The target is a universal stress protein from Halobacteria.

Target sequence: MGTILLATDGSEYARQAAKRAIEFAEEQGETLHVICVVDQRRFDSPALSSAELATIYAEDNAALCVKEVAEMAEGSNVRVEGDSKHGIPHEVILDYADEVDADVIFIGEHGDHKGHFSGVGRKVLKESEEEVRVVGVES

Starting binder sequence: SLMAAKREVIAIIRAFLRKQREEPSDENYTDFIDTVKAFTEYAGLSDEWKQHYTNAAYEMIEIWKANQ

A model of the two together, with the target as the first chain:
């Protein structure tokens, strides 16, 4: 049975990726795994930007991040499981995908928005042996 | 170092978020801001960086409020 992974930074911009991942999991009759990633690499500056503060908030509420996706899925009969981790996003995503034996990876990426997950989907596509679906990269 | 100071400020932020989750109170806002100010003074940060981290703390409070 194939597992579907959703990578999210917990932001509002990741909600479209979550919707699509839930729809796909329902179509396939598969469990949706969620990994909430806090990208410390993108924050090599001593400044605390609004994007970083939002990320810290989302990570601190990791159970709420996963719970929010589960609530979005309540009408879809999709089982949702998840975790949160710190690290370089593409590394965390690929390691977690391997850990859960994901067949498909959904990643929300900003085409015209600042900050989170910029370029991450492209790196995962390049390095993954799994099918990768990147929401927002096709801009 | 300044990056070490940033990590301590983030730890203070996380403590505030946990406290608000467990025992929500407007008094926690004041304690949070005072703690950030006290730490940045103790760490010997420039006035610019003390103000920056204080502003970030206020912004985190607004993020918390916006998500309730």
């Amino acid at each position: 049975m194939g597992t579907i992974l959703l990578a999210t930074d917990g932001s509002e911009y990741a909600r479209q990726a979550a919707k699509r991942a839930i729809e796909f999991a329902e179509e396939q009759g598969e469990t949706l795994h969620v990994i909430c990633v806090v990208d410390q690499r993108r924050f090599d500056s001593p400044a605390l930007s609004s994007a970083e503060l939002a990320t810290i908030y989302a990570e601190d509420n990791a159970a709420l991040c996963v719970k929010e996706v589960a609530e979005m899925a309540e009408g879809s009969n999709v089982r949702v499981e998840g975790d949160s981790k710190h690290g370089i996003p593409h590394e965390v995503i690929l390691d977690y995908a391997d850990e859960v034996d994901a067949d498909v990876i959904f990643i929300g990426e900003h085409g015209d928005h600042k900050g989170h997950f910029s370029g991450v989907g492209r790196k995962v596509l390049k390095e993954s042996e799994e099918e990768v679906r990147v929401v927002g990269v096709e801009s | 170092s300044l990056m070490a100071a940033k990590r301590e400020v983030i730890a203070i932020i996380r403590a505030f978020l946990r406290k608000q989750r467990e025992e929500p109170s407007d008094e926690n806002y004041t304690d949070f801001i005072d703690t950030v100010k006290a730490f940045t003074e103790y760490a010997g940060l420039s006035d610019e960086w003390k103000q920056h981290y204080t502003n970030a703390a206020y912004e985190m409070i607004e993020i918390w409020k916006a998500n309730q």

All structures and binding effects here are predictions drawn from modelled interfaces, not measurements.

## Variant 1: L17N

With L17N, in the binder's first helix, computed binding stays about level. The leucine lies against target Y57 and D60, whereas the asparagine gives up Y57 and hydrogen-bonds to D60. Trading a nonpolar contact for a polar one appears to come out even, and the starting design stays in place.

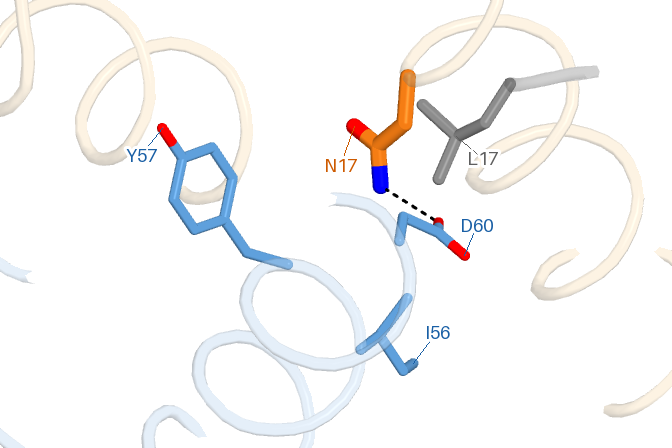
Binder L17N beside target I56, Y57 and D60, with the old side chain in gray, the new one in orange and target residues in blue. Here and below, any dashes link polar atoms that lie close in one sampled model; the text goes by what most predictions agree on, which may be fewer bonds.

## Variant 2: I13V

Shortening binder I13 to valine, also in helix 1, leaves computed binding essentially unchanged. The isoleucine only grazes target L48, L53 and I56, and the valine grazes I56 alone, so there is probably little to lose. The mutation is not kept.

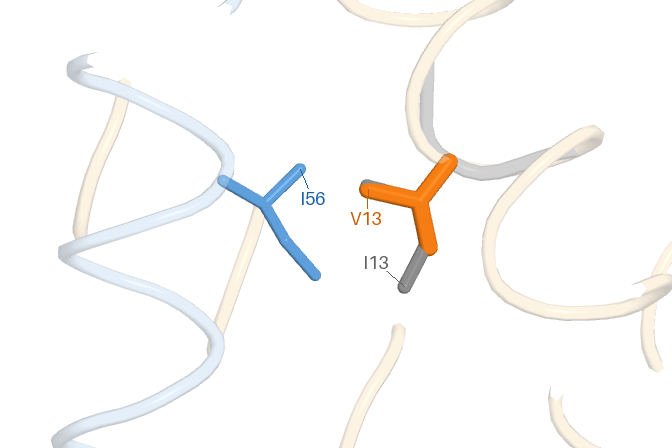
I13V near target I56, with the old binder laid onto the new pose.

## Variant 3: D47E

D47E, in the binder's third helix, makes no real difference to computed binding. The charge is conserved, and neither side chain makes lasting contact with the target. The starting design remains the best so far.

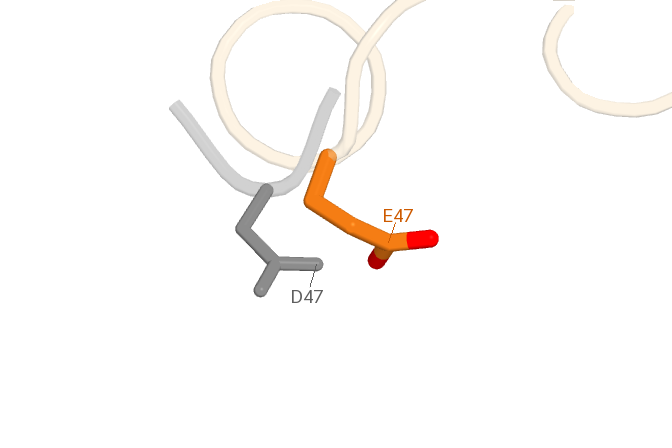
Binder D47E, with no target residue near enough to draw.

## Variant 4: R21Y, A56L

Computed binding goes up when R21Y and A56L are made together. In helix 1, binder Y21 gives up the arginine's salt bridge to target D60 and rests against target L64, while binder R18 takes up a bridge to D60. In helix 3, binder L56 keeps the alanine's contacts with target L48 and L53 and also reaches S49 and S50.

Fuller nonpolar packing could explain the gain, though neither mutation can be credited alone. Both are carried forward.

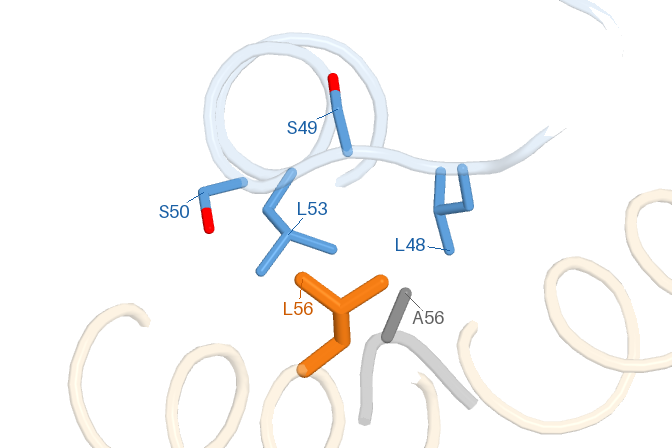
Binder A56L among target L48, S49, S50 and L53.

## Variant 5: I10S, L17N, Y53F

Adding I10S, L17N and Y53F sends computed binding up. The smaller binder S10 leaves target I56 and sits by loop residues P46 and L48. Binder N17 adds a hydrogen bond to target D60, and binder F53 touches target L48 as the tyrosine did. Nearby, binder V9 now meets target L48, and binder R14 settles against target I56 and D60.

L17N was neutral alone in the starting design, so the gain may come from the other mutations or from the combination. This becomes the best design so far.

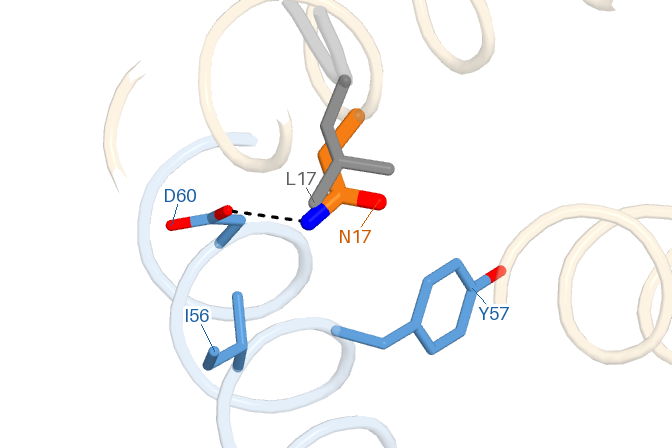
Binder L17N with target I56, Y57 and D60.

## Variant 6: R18L

R18L, in helix 1, brings computed binding down. The binder's arginine only brushes target L64, and the leucine makes firmer contact, while binder S10 loses target L48. The contacts do not clearly explain the drop, although removing a positive charge near an acidic target surface may matter. R18 stays.

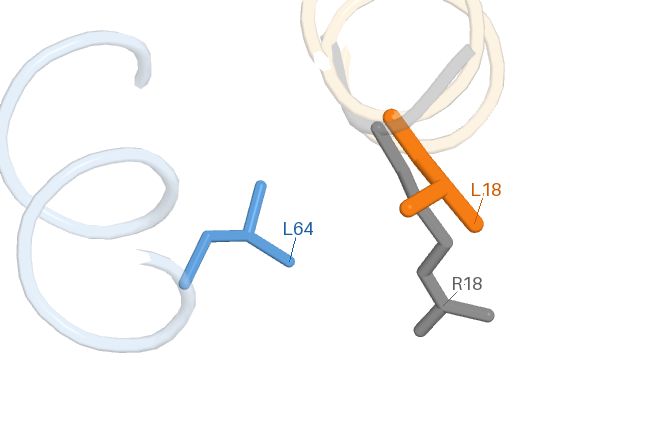
Binder R18L next to target L64.

## Variant 7: S10F

Computed binding goes down with S10F. The binder's serine sits by target P46 and L48, but the phenylalanine reaches E52, L53 and I56 instead. Binder K6 and V9 both lose target L48, suggesting that the bulky ring disturbs the fit around this loop. The serine is retained.

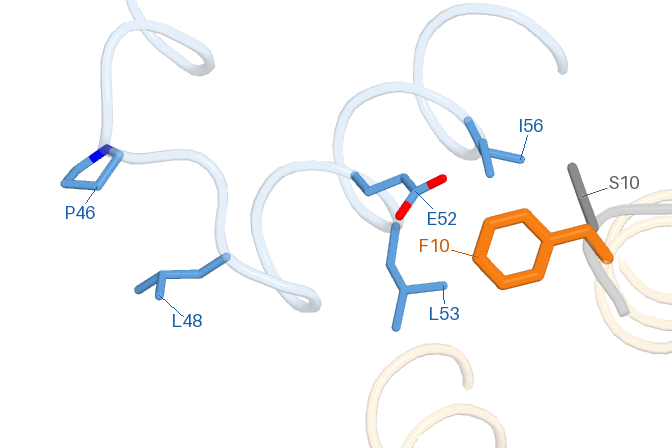
Binder S10F with target P46, L48, E52, L53 and I56.

## Variant 8: R14K, L56E

When R14K is paired with L56E, computed binding goes down sharply, and the model cannot place the binder reliably. In the best design so far, binder R14 lies along target I56 and forms salt bridges with target E59 and D60, while binder L56 covers target L48, S49 and L53.

Lysine keeps the charge but lacks arginine's broad hydrogen-bonding head, and glutamate brings a charge to a largely nonpolar patch. Either could be responsible, and both are dropped.

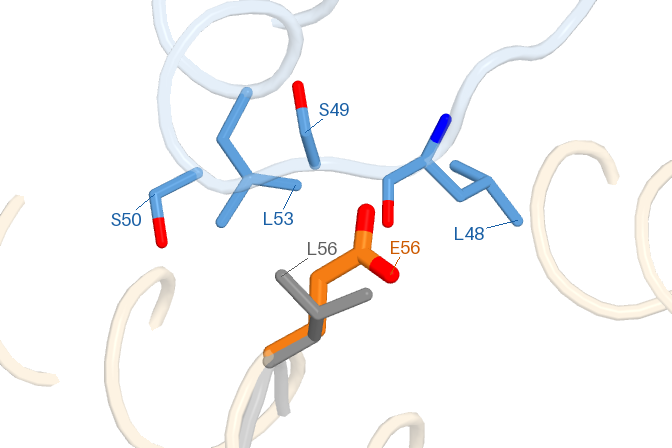
Binder L56E by target L48, S49, S50 and L53, with the variant laid onto the earlier design's pose.

## Variant 9: E27S

For E27S, in the binder's second helix, computed binding goes up. Neither residue holds a contact with the target. Elsewhere, binder E59 gains target L53 and binder M60 gains target I56, while binder N17 loses target Y57. The effect seems indirect, perhaps a small shift in fit or less negative charge against an acidic target. E27S joins the best design so far.

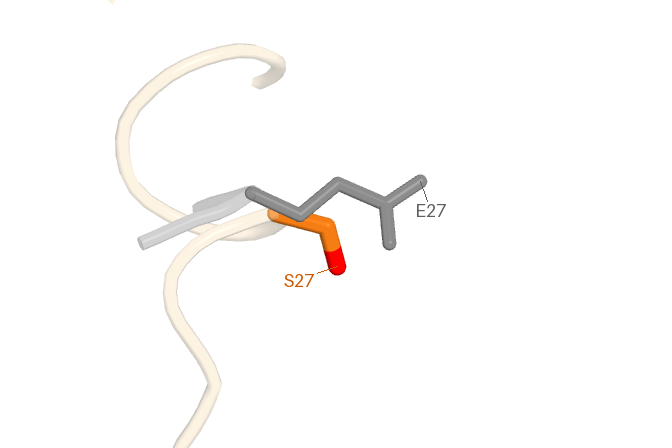
Binder E27S, with no target residue close enough to be shown.

## Variant 10: R14Y, N67M

Together, R14Y and N67M drive computed binding far down. No trustworthy bound arrangement emerges, so the new contacts are unknown. Tyrosine cannot reproduce binder R14's salt bridges to target E59 and D60, and methionine replaces an asparagine that touches target Y57 from the end of helix 3. Their effects cannot be separated, and neither is kept.

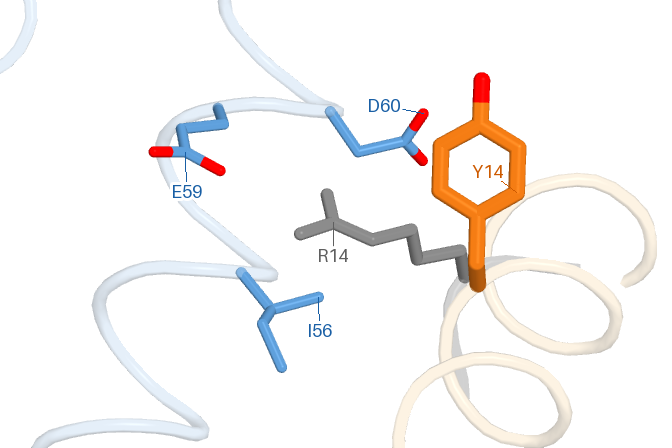
Binder R14Y with target I56, E59 and D60.

## Variant 11: R14N

With R14N alone, computed binding goes down steeply, and the binder's placement becomes uncertain. Asparagine is neutral and short, so it is unlikely to replace either the salt bridges to target E59 and D60 or the contact with target I56. This isolates binder R14 as important, and its loss may be enough to account for variants 8 and 10. The arginine stays.

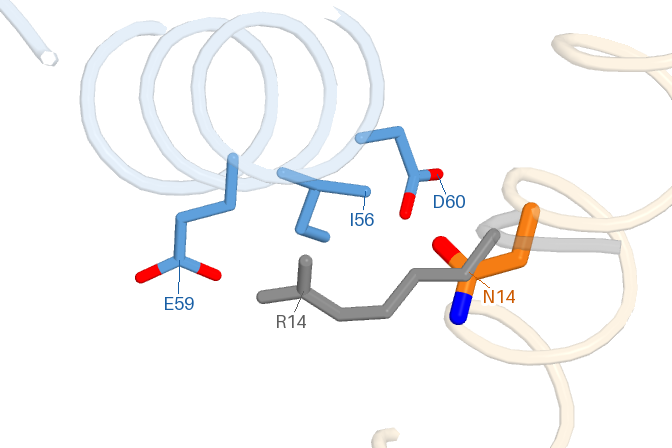
Binder R14N with target I56, E59 and D60.

## Variant 12: R7Q, E22S, E59L

Combining R7Q, E22S and E59L takes computed binding down a long way, leaving no dependable model of the complex. Beforehand, binder R7 just skims target P46, binder E22 forms a salt bridge with target K67, and binder E59 hydrogen-bonds to target S50 while touching L53. Losing the bridge or the hydrogen bond is a plausible cause, but none of the mutations is isolated. All are discarded.

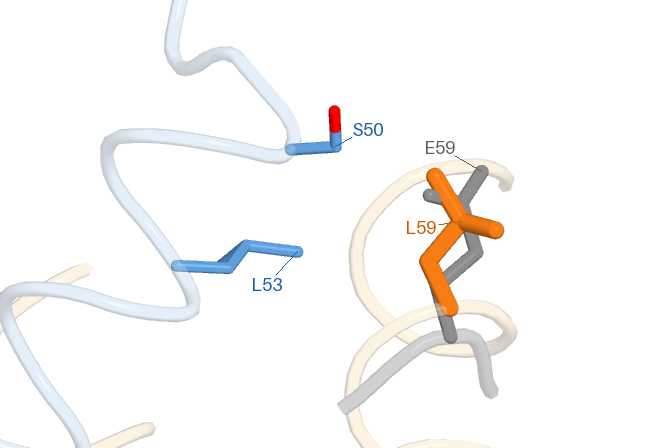
Binder E59L beside target S50 and L53.

## Variant 13: E22F

Computed binding goes down for E22F, at the end of helix 1. The binder's ring finds target L64, but the salt bridge to target K67 disappears, and binder E59 and M60 lose target L53 and I56, respectively. The added nonpolar contact apparently fails to repay these losses, so E22 remains.

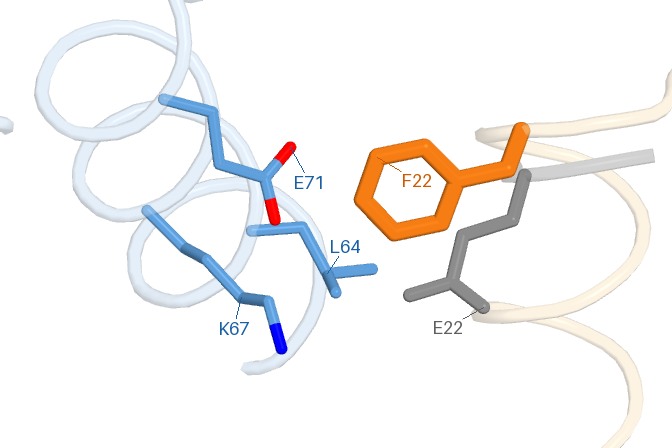
Binder E22F near target L64, K67 and E71.

## Variant 14: E22Q, L56I

E22Q with L56I gives a large step down in computed binding. Binder Q22, similar in shape to glutamate but uncharged, loses target K67 and finds no stable partner. Binder I56 still touches target L48 and L53 but no longer S49, perhaps because it branches closer to the backbone. Both losses may contribute, and the pair is set aside.

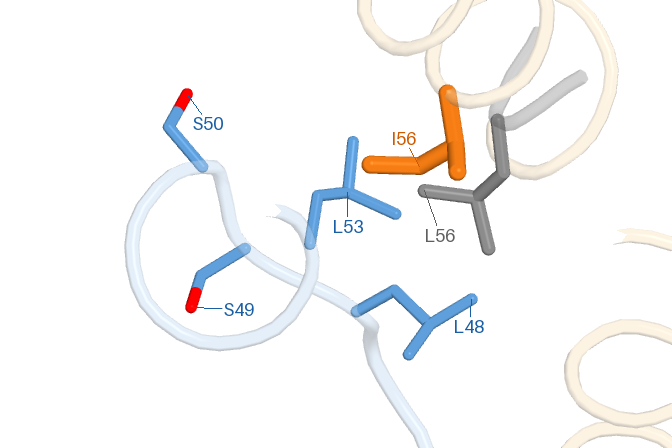
Binder L56I among target L48, S49, S50 and L53.

## Variant 15: E22R

Reversing a charge with E22R pushes computed binding down heavily. Binder R22 forms a salt bridge with target E71, but it also puts a positive charge close to target K67, the glutamate's former partner. Repulsion may explain why this costs more than the neutral phenylalanine. The best design so far is unchanged.

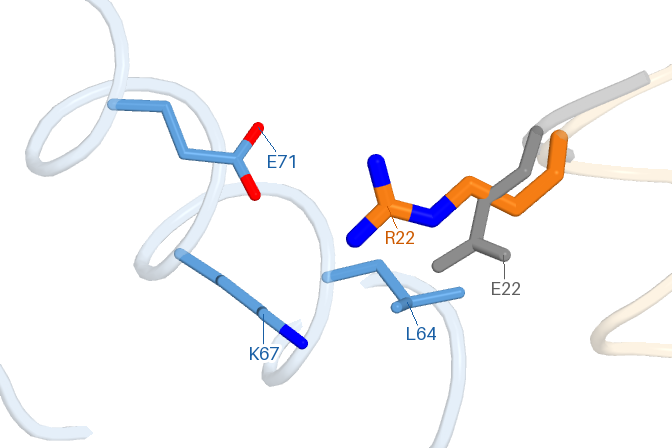
Binder E22R near target L64, K67 and E71.

## Variant 16: R14Y, N17M, E22K

With R14Y, N17M and E22K, computed binding goes far down, and the model settles on no credible complex. The new side chains cannot supply binder R14's bridges to target E59 and D60, binder N17's hydrogen bond to target D60, or binder E22's bridge to target K67. Earlier single mutations point to positions 14 and 22 as the likelier causes. None is carried forward.

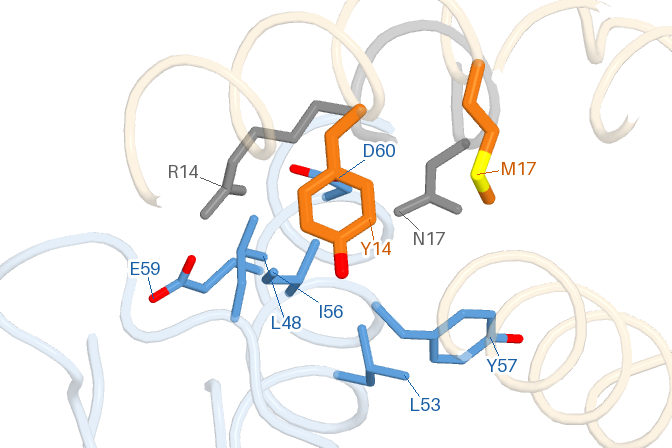
Binder R14Y and N17M with target L48, L53, I56, Y57, E59 and D60, the variant laid onto the earlier design's pose.

## Variant 17: K6S, R14Y

Computed binding goes down greatly with K6S and R14Y, and the binding position cannot be predicted with confidence. Serine shortens a binder lysine that touches target L48, while tyrosine removes the charge facing target E59 and D60. Every variant lacking binder R14 fares this way, so the cost of K6S itself is unknown. Neither mutation is adopted.

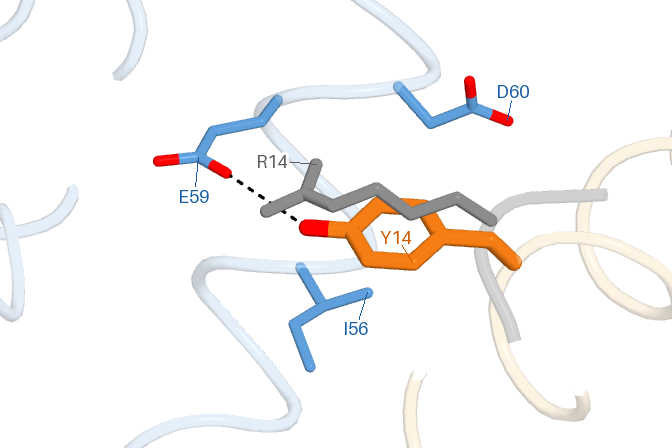
Binder R14Y beside target I56, E59 and D60.

## What the predictions favor

The best design overall is variant 9, carrying I10S, L17N, R21Y, E27S, Y53F and A56L. Its computed binding is far above that of the start, and its interface is predicted with confidence.

Final binder sequence: SLMAAKREVSAIIRAFNRKQYEEPSDSNYTDFIDTVKAFTEYAGLSDEWKQHFTNLAYEMIEIWKANQ

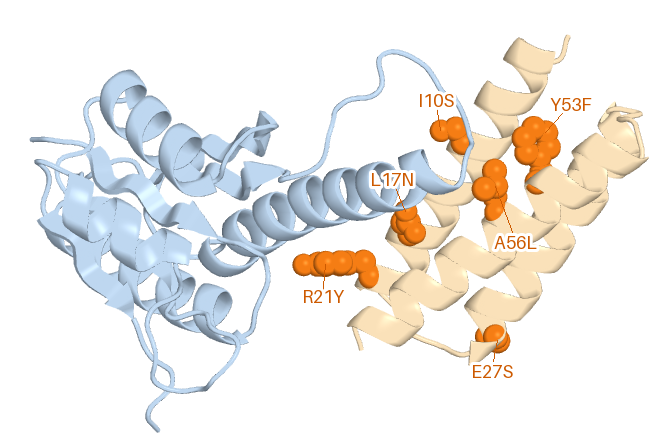
The whole final complex, with the target in pale blue, the binder in pale orange and side chains that differ from the start as orange spheres.

The predictions favor a binder that covers the target's exposed nonpolar residues and matches the charges beside them. Binder K6, V9, S10, F53 and L56 surround target L48, whose backbone hydrogen-bonds to binder H52. Binder L56, M60, I63, W64 and N67 cover the stretch formed by target L53, I56 and Y57, and binder E59 hydrogen-bonds to target S50. Binder Y21 lies against target L64 and hydrogen-bonds to E68. Many of these positions were never varied alone, so their support is mainly structural.

The clearest preferences are for arginine at binder position 14, facing target E59 and D60, and glutamate at position 22, facing target K67. Arginine is also favored over leucine at 18, and serine over glutamate at 27, while 17 accepts leucine or asparagine. The predictions argue against replacing R14, neutralizing or reversing the charge at 22, or placing a bulky ring at 10.